# Side-chain replacements in a minibinder against a VOC family protein

The target was a VOC family protein from Streptosporangiaceae, possibly a single domain of it.

Target sequence: MTLGITHLVHANVVCADFDRSFDFYTRVLGARLIGRVFEFDAAADFQAILDVTGSVRCKAALLTWSDDDAATYLDLLCFADERGEPVPRTAKQPGLARLGLRVRDMTATLARIREHDVPVVAGPVTLTPMPGRHRHVLTIRDPDGTMLNLMEFPELGSGRG

Starting minibinder: MTQKELRKKIKELFRKNMSDEDFEELWELGKELVKKVKEDPDSPENEASRASLQRVFHVLTYWYDNQGQEVPEELEELQV

The two are predicted to dock like this:
Amino acid sequence: MTLGITHLVHANVVCADFDRSFDFYTRVLGARLIGRVFEFDAAADFQAILDVTGSVRCKAALLTWSDDDAATYLDLLCFADERGEPVPRTAKQPGLARLGLRVRDMTATLARIREHDVPVVAGPVTLTPMPGRHRHVLTIRDPDGTMLNLMEFPELGSGRG
Amino acid sequence: MTQKELRKKIKELFRKNMSDEDFEELWELGKELVKKVKEDPDSPENEASRASLQRVFHVLTYWYDNQGQEVPEELEELQV
């Protein structure tokens, strides 16, 4: 008997400065807004599902990189009244460590990351998890220190080779 | 409209800077898509449509919250 979980619908990223993080994800990383930016008070709802107390005035944006409705999307949240301090995470620290994002072209990705002075944790490196399979990986941080793995999967040559 | 056509219109709305009229249209498209899913429980289109409806639900929930309005009970019908 299982819970019947079907997919990962979204991930939430809480940010200290909504405009800064929204600009980063949309303008720098190319995410597209689903609908509109919303601002609201969700105290009753968040108390019911997250056990949050106090003011819960929020600003939120739903963000995607895909035209596929089934793709996991990002729910970017900012709590206006009781912002938490960022907790810098290292790769070995237990908990949610990072998000993986697929990129089309690592060379172009690096140029954009450098143009916008995005903090780089590591890479790019090429990994070969099995013969004939390569990936290029770059690890960066978002404005609040969230680690993002940017991954390119180079096209292999034509078949029959 | 077919499920594919409804999902296409929903995606077009999501790409706009949505007005209140656009959210009303989204709600109507969502209700119509639910009806299509229920009419054909074995359709190969249903999984994609359920994913689309989950996004519609999330967006509309935030829209009602943004308006300071109580989220209608019928909004839960989008979760098929």

All structures and binding outcomes here were computed by a predictive model, and none was measured experimentally.

## Arg55Asp and Asp65Glu

This variant ranked far worse than the reference (the best design so far, initially the starting one) and could not be placed reliably. Binder Arg55 had rested against target Ile34, Asp69 and Tyr73 and hydrogen-bonded to the backbone of Asp69 and Ala71. A short, acidic aspartate probably suited this acidic loop poorly, although Glu65 may have contributed.

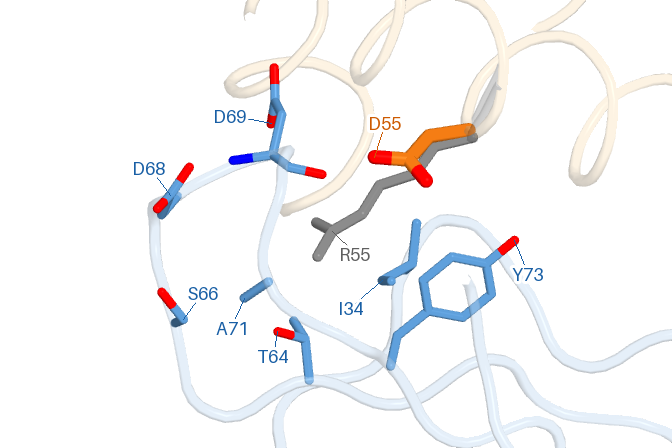
Arg55Asp overlaid on the earlier pose near target Ile34, Asp69 and Tyr73, with the old side chain gray, the new orange and target residues blue. Dashes in these pictures mark polar contacts in a single prediction; the text follows the consensus of the predictions, so the two can differ.

## Phe14Trp and Tyr62Leu

The modelled interface deteriorated. Binder Trp14 kept phenylalanine's contacts and also reached target Asp69. Leu62 still met target Phe38, Phe40 and Leu62, but lost Ala60 and tyrosine's hydrogen bond to Asp75. Binder His58 also lost its bond to Asp75, suggesting that the tyrosine supported a shared polar network.

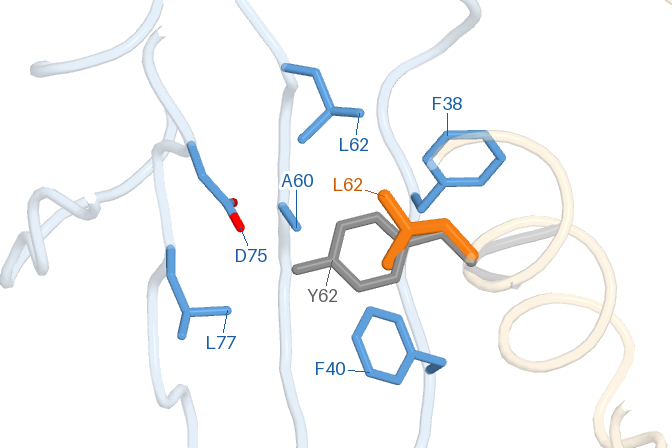
Tyr62Leu beside target Phe38, Phe40, Ala60 and Asp75.

## Ala51Tyr and Asn66Glu

This pair ranked better and became the reference. Binder Tyr51 extended alanine's contact with target Ala70 to His7 and Asp69. Glu66 retained asparagine's contacts with target Phe38 and the Glu39 backbone while adding a salt bridge to Arg36. Either the broader surface or the complementary charge could have helped.

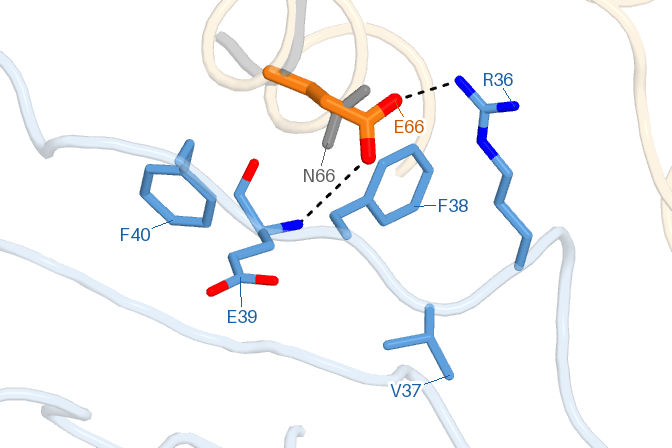
Asn66Glu beside target Arg36, Phe38 and Glu39.

## Trp63Tyr and Asp65Asn

The modelled interface improved again, and both replacements were carried forward. Binder Tyr63 settled against target Phe38, which tryptophan had only grazed, and binder Val59 joined it. Asn65 met target Phe40 as aspartate had, and a neutral amide may have suited that aromatic neighbor better.

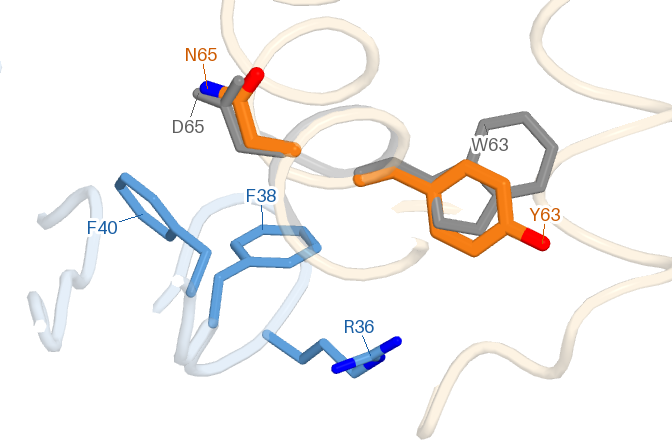
Asp65Asn and Trp63Tyr beside target Arg36, Phe38 and Phe40.

## Lys16Gln and Arg55Glu

By the model, this variant was far less likely to bind, and its position was uncertain. Binder Lys16 had scarcely reached the target, whereas Arg55 formed a salt bridge with target Asp69 in the reference. Charge reversal at position 55 was therefore the likelier cause.

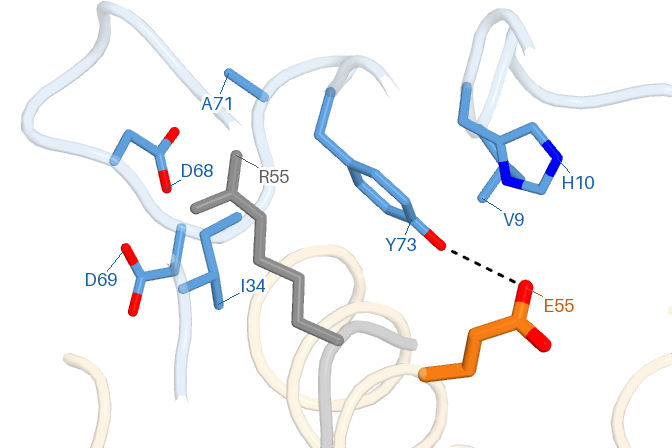
Arg55Glu beside target Ile34, Asp68, Asp69 and Tyr73.

## Phe23Glu and His58Leu

The variant ranked worse. Binder Glu23 gave up phenylalanine's packing against target Arg36 and Phe38. Leu58 touched only target Leu62, losing histidine's contact with His10 and its hydrogen bonds to Tyr73 and Asp75, which a hydrocarbon side chain cannot make. Both losses plausibly mattered.

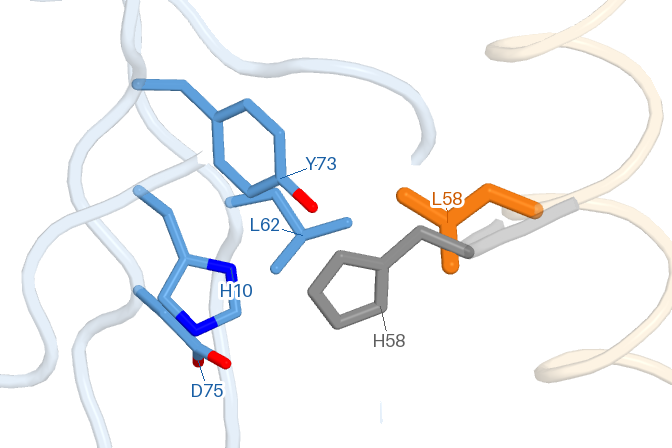
His58Leu beside target His10, Leu62, Tyr73 and Asp75.

## Lys11Arg and Ser52Ile

The ranking was essentially unchanged, so the reference stood. Binder Arg11 traded lysine's hydrogen bond to the target Asp67 backbone for a salt bridge with Asp69. Ile52 leaned on Asp69, which serine had hardly reached. These contacts brought no evident net gain.

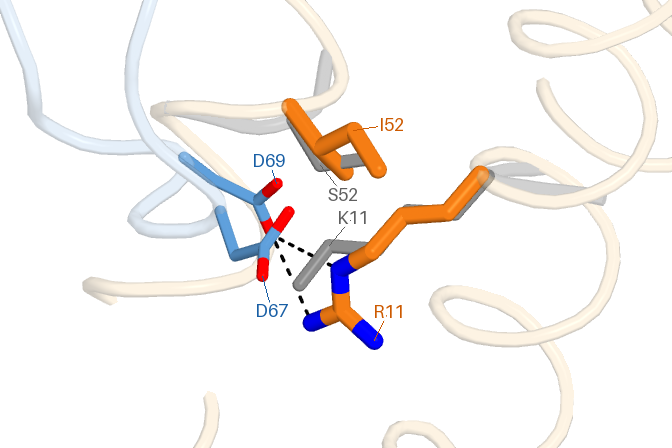
Lys11Arg and Ser52Ile beside target Asp67 and Asp69.

## Lys11Glu and Arg15Asn

The model judged this variant less likely to bind. Binder Glu11 paired with target Arg32, but lost the Asp67 backbone bond and lay near the like charges of Asp67 and Asp69. Asn15 forfeited arginine's salt bridge to Asp67. Removing two positive charges beside the acidic loop apparently outweighed the new pairing.

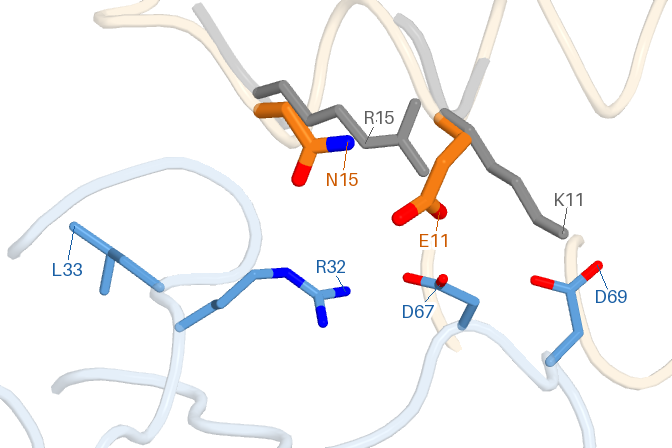
Lys11Glu and Arg15Asn beside target Arg32, Asp67 and Asp69.

## Asn17Tyr and Phe23Met

The modelled interface improved, making this variant the reference. Where asparagine had made no lasting contact, binder Tyr17 lay against target Leu33, Arg36 and Val37 and hydrogen-bonded to the Val37 backbone. Met23 preserved phenylalanine's contacts with target Arg36 and Phe38. Binder Met18 gained backbone bonds to target Gly35 and Arg36, and binder Asp20 bridged to Arg36, suggesting a better-seated binder loop.

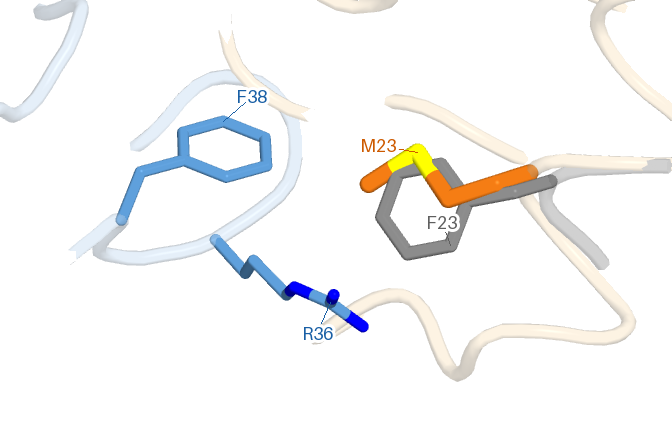
Phe23Met beside target Arg36 and Phe38.

## Phe14Leu and Asn65Gln

This variant ranked about level with the reference and was not retained. Binder Leu14 reproduced the packing against target Ile34 and the backbone bond to Gly35, so an aromatic ring seemed dispensable. Gln65 stayed on target Phe40 and added a hydrogen bond to the Ala43 backbone, without apparent benefit.

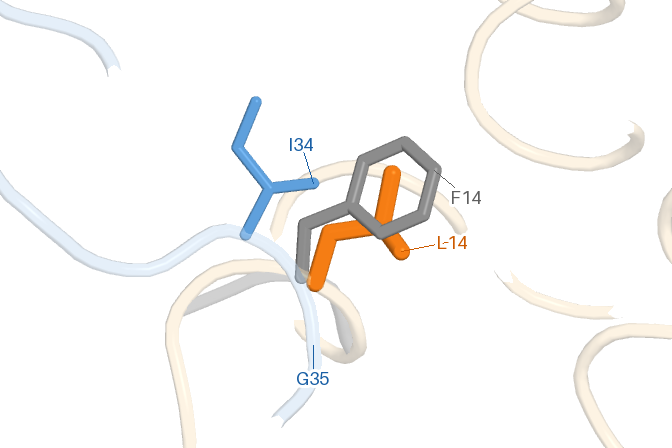
Phe14Leu beside target Ile34 and Gly35.

## Asp20Lys and Tyr51Leu

The modelled interface deteriorated. Binder Lys20 lost aspartate's salt bridge to target Arg36, as expected of a positive side chain. Leu51 kept target His7 and Ala70 but no longer covered Asp69, and the bridge from binder Arg55 to Asp69 disappeared. Either replacement could have been responsible.

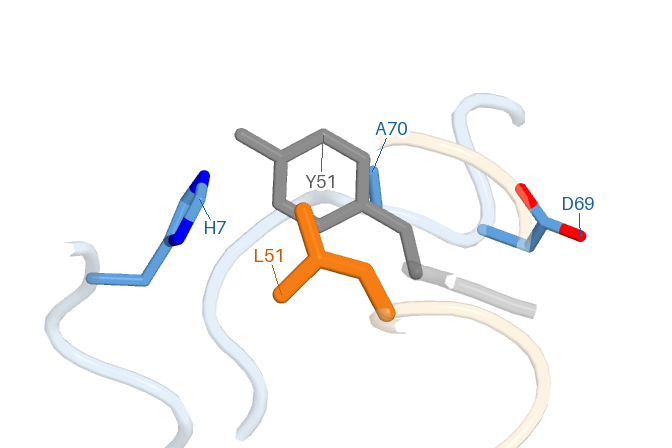
Tyr51Leu beside target His7, Asp69 and Ala70.

## Tyr17Asn and Glu66Asn

Restoring these two starting residues made binding less likely, by the model. Binder Asn17 merely brushed target Gly35 and Arg36, surrendering tyrosine's packing and hydrogen bond. Asn66 held target Phe38 and Glu39 but lacked the Arg36 salt bridge. At least one of the earlier replacements thus appeared useful.

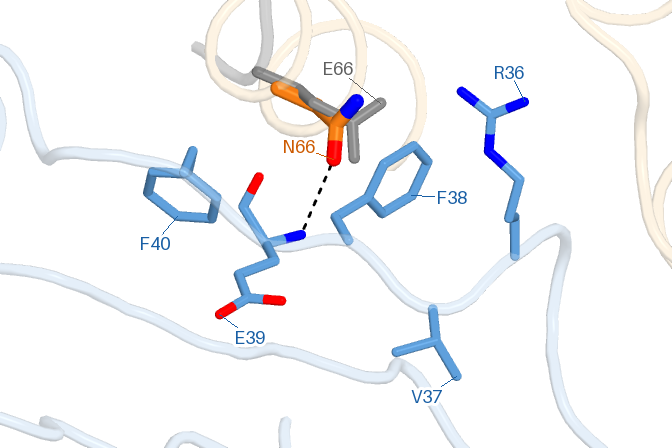
Glu66Asn beside target Arg36, Phe38 and Glu39.

## Arg15Phe and Tyr63Gln

The ranking held steady, and the reference was kept. Binder Phe15 lost the salt bridge to target Asp67, but replaced a like-charge approach to Arg32 with packing against Arg32 and Thr64, perhaps an even exchange. Binder Gln63, like tyrosine in this reference, had only marginal contact.

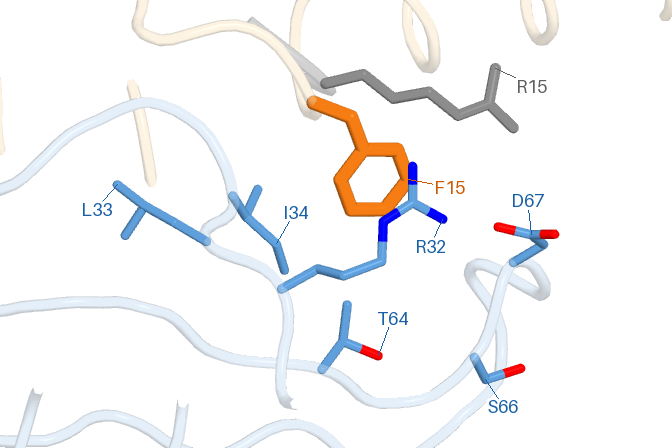
Arg15Phe beside target Arg32, Thr64 and Asp67.

## Tyr17Arg and Tyr63His

This pair ranked worse. Binder Arg17 lost tyrosine's hold on target Leu33, Arg36 and Val37, and binder Met18 lost its backbone bond to target Gly35. Binder position 63 remained peripheral with histidine, so losing Tyr17 was the more plausible explanation.

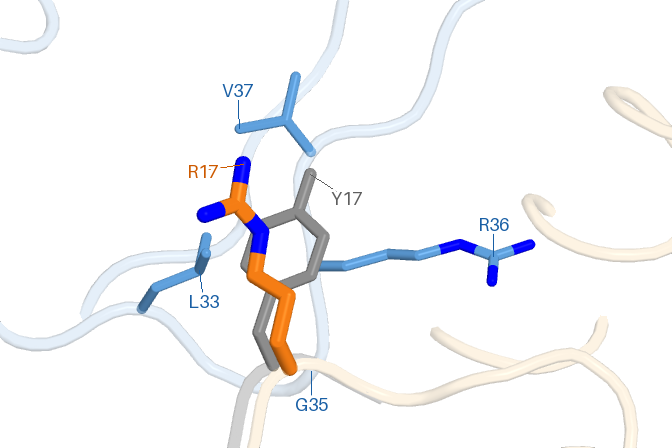
Tyr17Arg beside target Leu33, Gly35, Arg36 and Val37.

## Met18Phe and Ser52Glu

The modelled interface deteriorated sharply. Binder Glu52 replaced serine's hydrogen bond to target Asp69 with a neighboring like charge. Binder Phe18 packed against target Gly35 and Arg36, but both it and Phe14 lost their backbone bonds to Gly35. Repulsion and a displaced binder loop may have outweighed new salt bridges from binder Arg7 and Lys11 to Asp69.

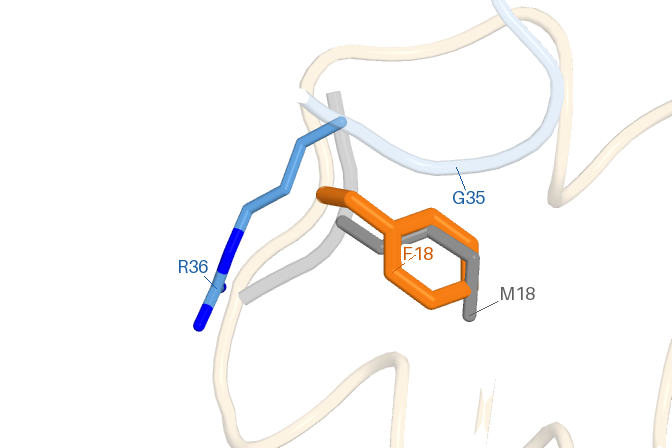
Met18Phe beside target Gly35 and Arg36.

## Lys16Leu and Ser52Lys

The variant ranked far worse, with no dependable binding arrangement. Binder Lys16 had only skimmed target Gly35, while Ser52 had hydrogen-bonded to target Asp69. Lysine might have complemented that aspartate, and isoleucine had been tolerated at position 52, so the contacts did not explain this result.

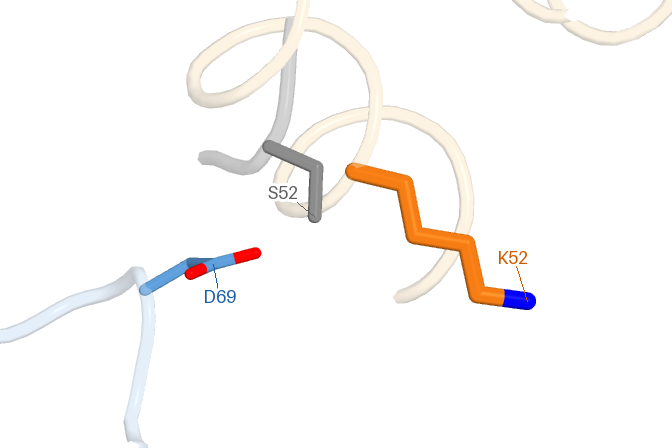
Ser52Lys overlaid on the earlier pose beside target Asp69.

## Ser52Asn and Arg55Glu

Predicted binding became much less likely, and the model again found no convincing placement. In the reference, binder Ser52 bonded to target Asp69, while Arg55 bridged to it and bonded to the Asp68 and Ala71 backbones. Every acidic replacement at position 55 had now fared this way, each with a different partner, implicating that position.

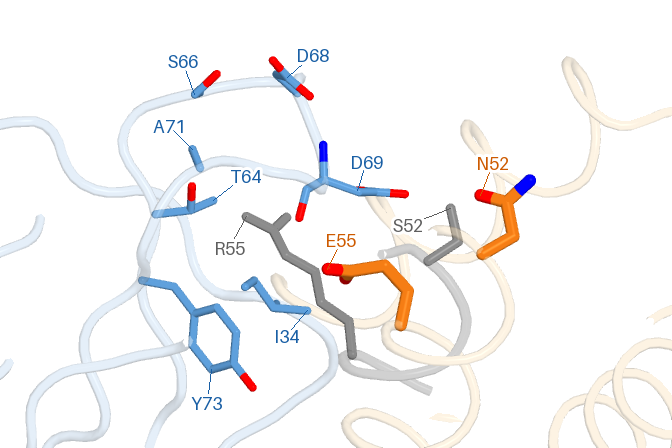
Arg55Glu and Ser52Asn overlaid on the earlier pose near target Asp68, Asp69 and Ala71.

## What the predictions favored

The best design carried Asn17Tyr, Phe23Met, Ala51Tyr, Trp63Tyr, Asp65Asn and Asn66Glu. It ranked far better than the starting design, with a confidently predicted interface.

Final sequence: MTQKELRKKIKELFRKYMSDEDMEELWELGKELVKKVKEDPDSPENEASRYSLQRVFHVLTYYYNEQGQEVPEELEELQV

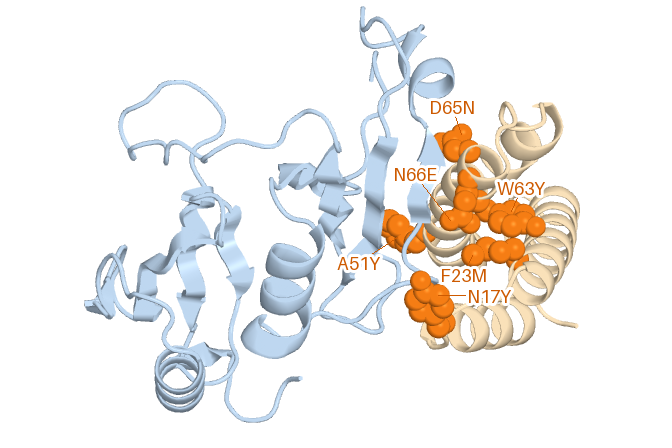
The final complex, with the target pale blue, the binder pale orange and side chains differing from the start as orange spheres.

Because replacements were paired, individual preferences remained inferences. The predictions favored a binder whose third helix presented Arg55 to the target's acidic Asp67–Asp69 loop, with Tyr51 and a neutral residue at 52 alongside. Binder His58 and Tyr62 supplied rings that both packed against the target's strands and hydrogen-bonded to its Asp75.

Along target residues 33–40, the favored binder offered Tyr17, hydrophobic side chains at 14 and 23, backbone hydrogen bonds from 14 and Met18, and acidic Asp20 and Glu66 to pair with target Arg36. Binder position 11 accepted lysine or arginine and 65 either amide, while 15 and 63 allowed some latitude.

The predictions argued against acidic residues at binder positions 11, 52 and especially 55, all facing the acidic loop. They also disfavored variants with leucine at 58 or 62, a charge at 23, lysine at 20 or 52, or the loss of Tyr17.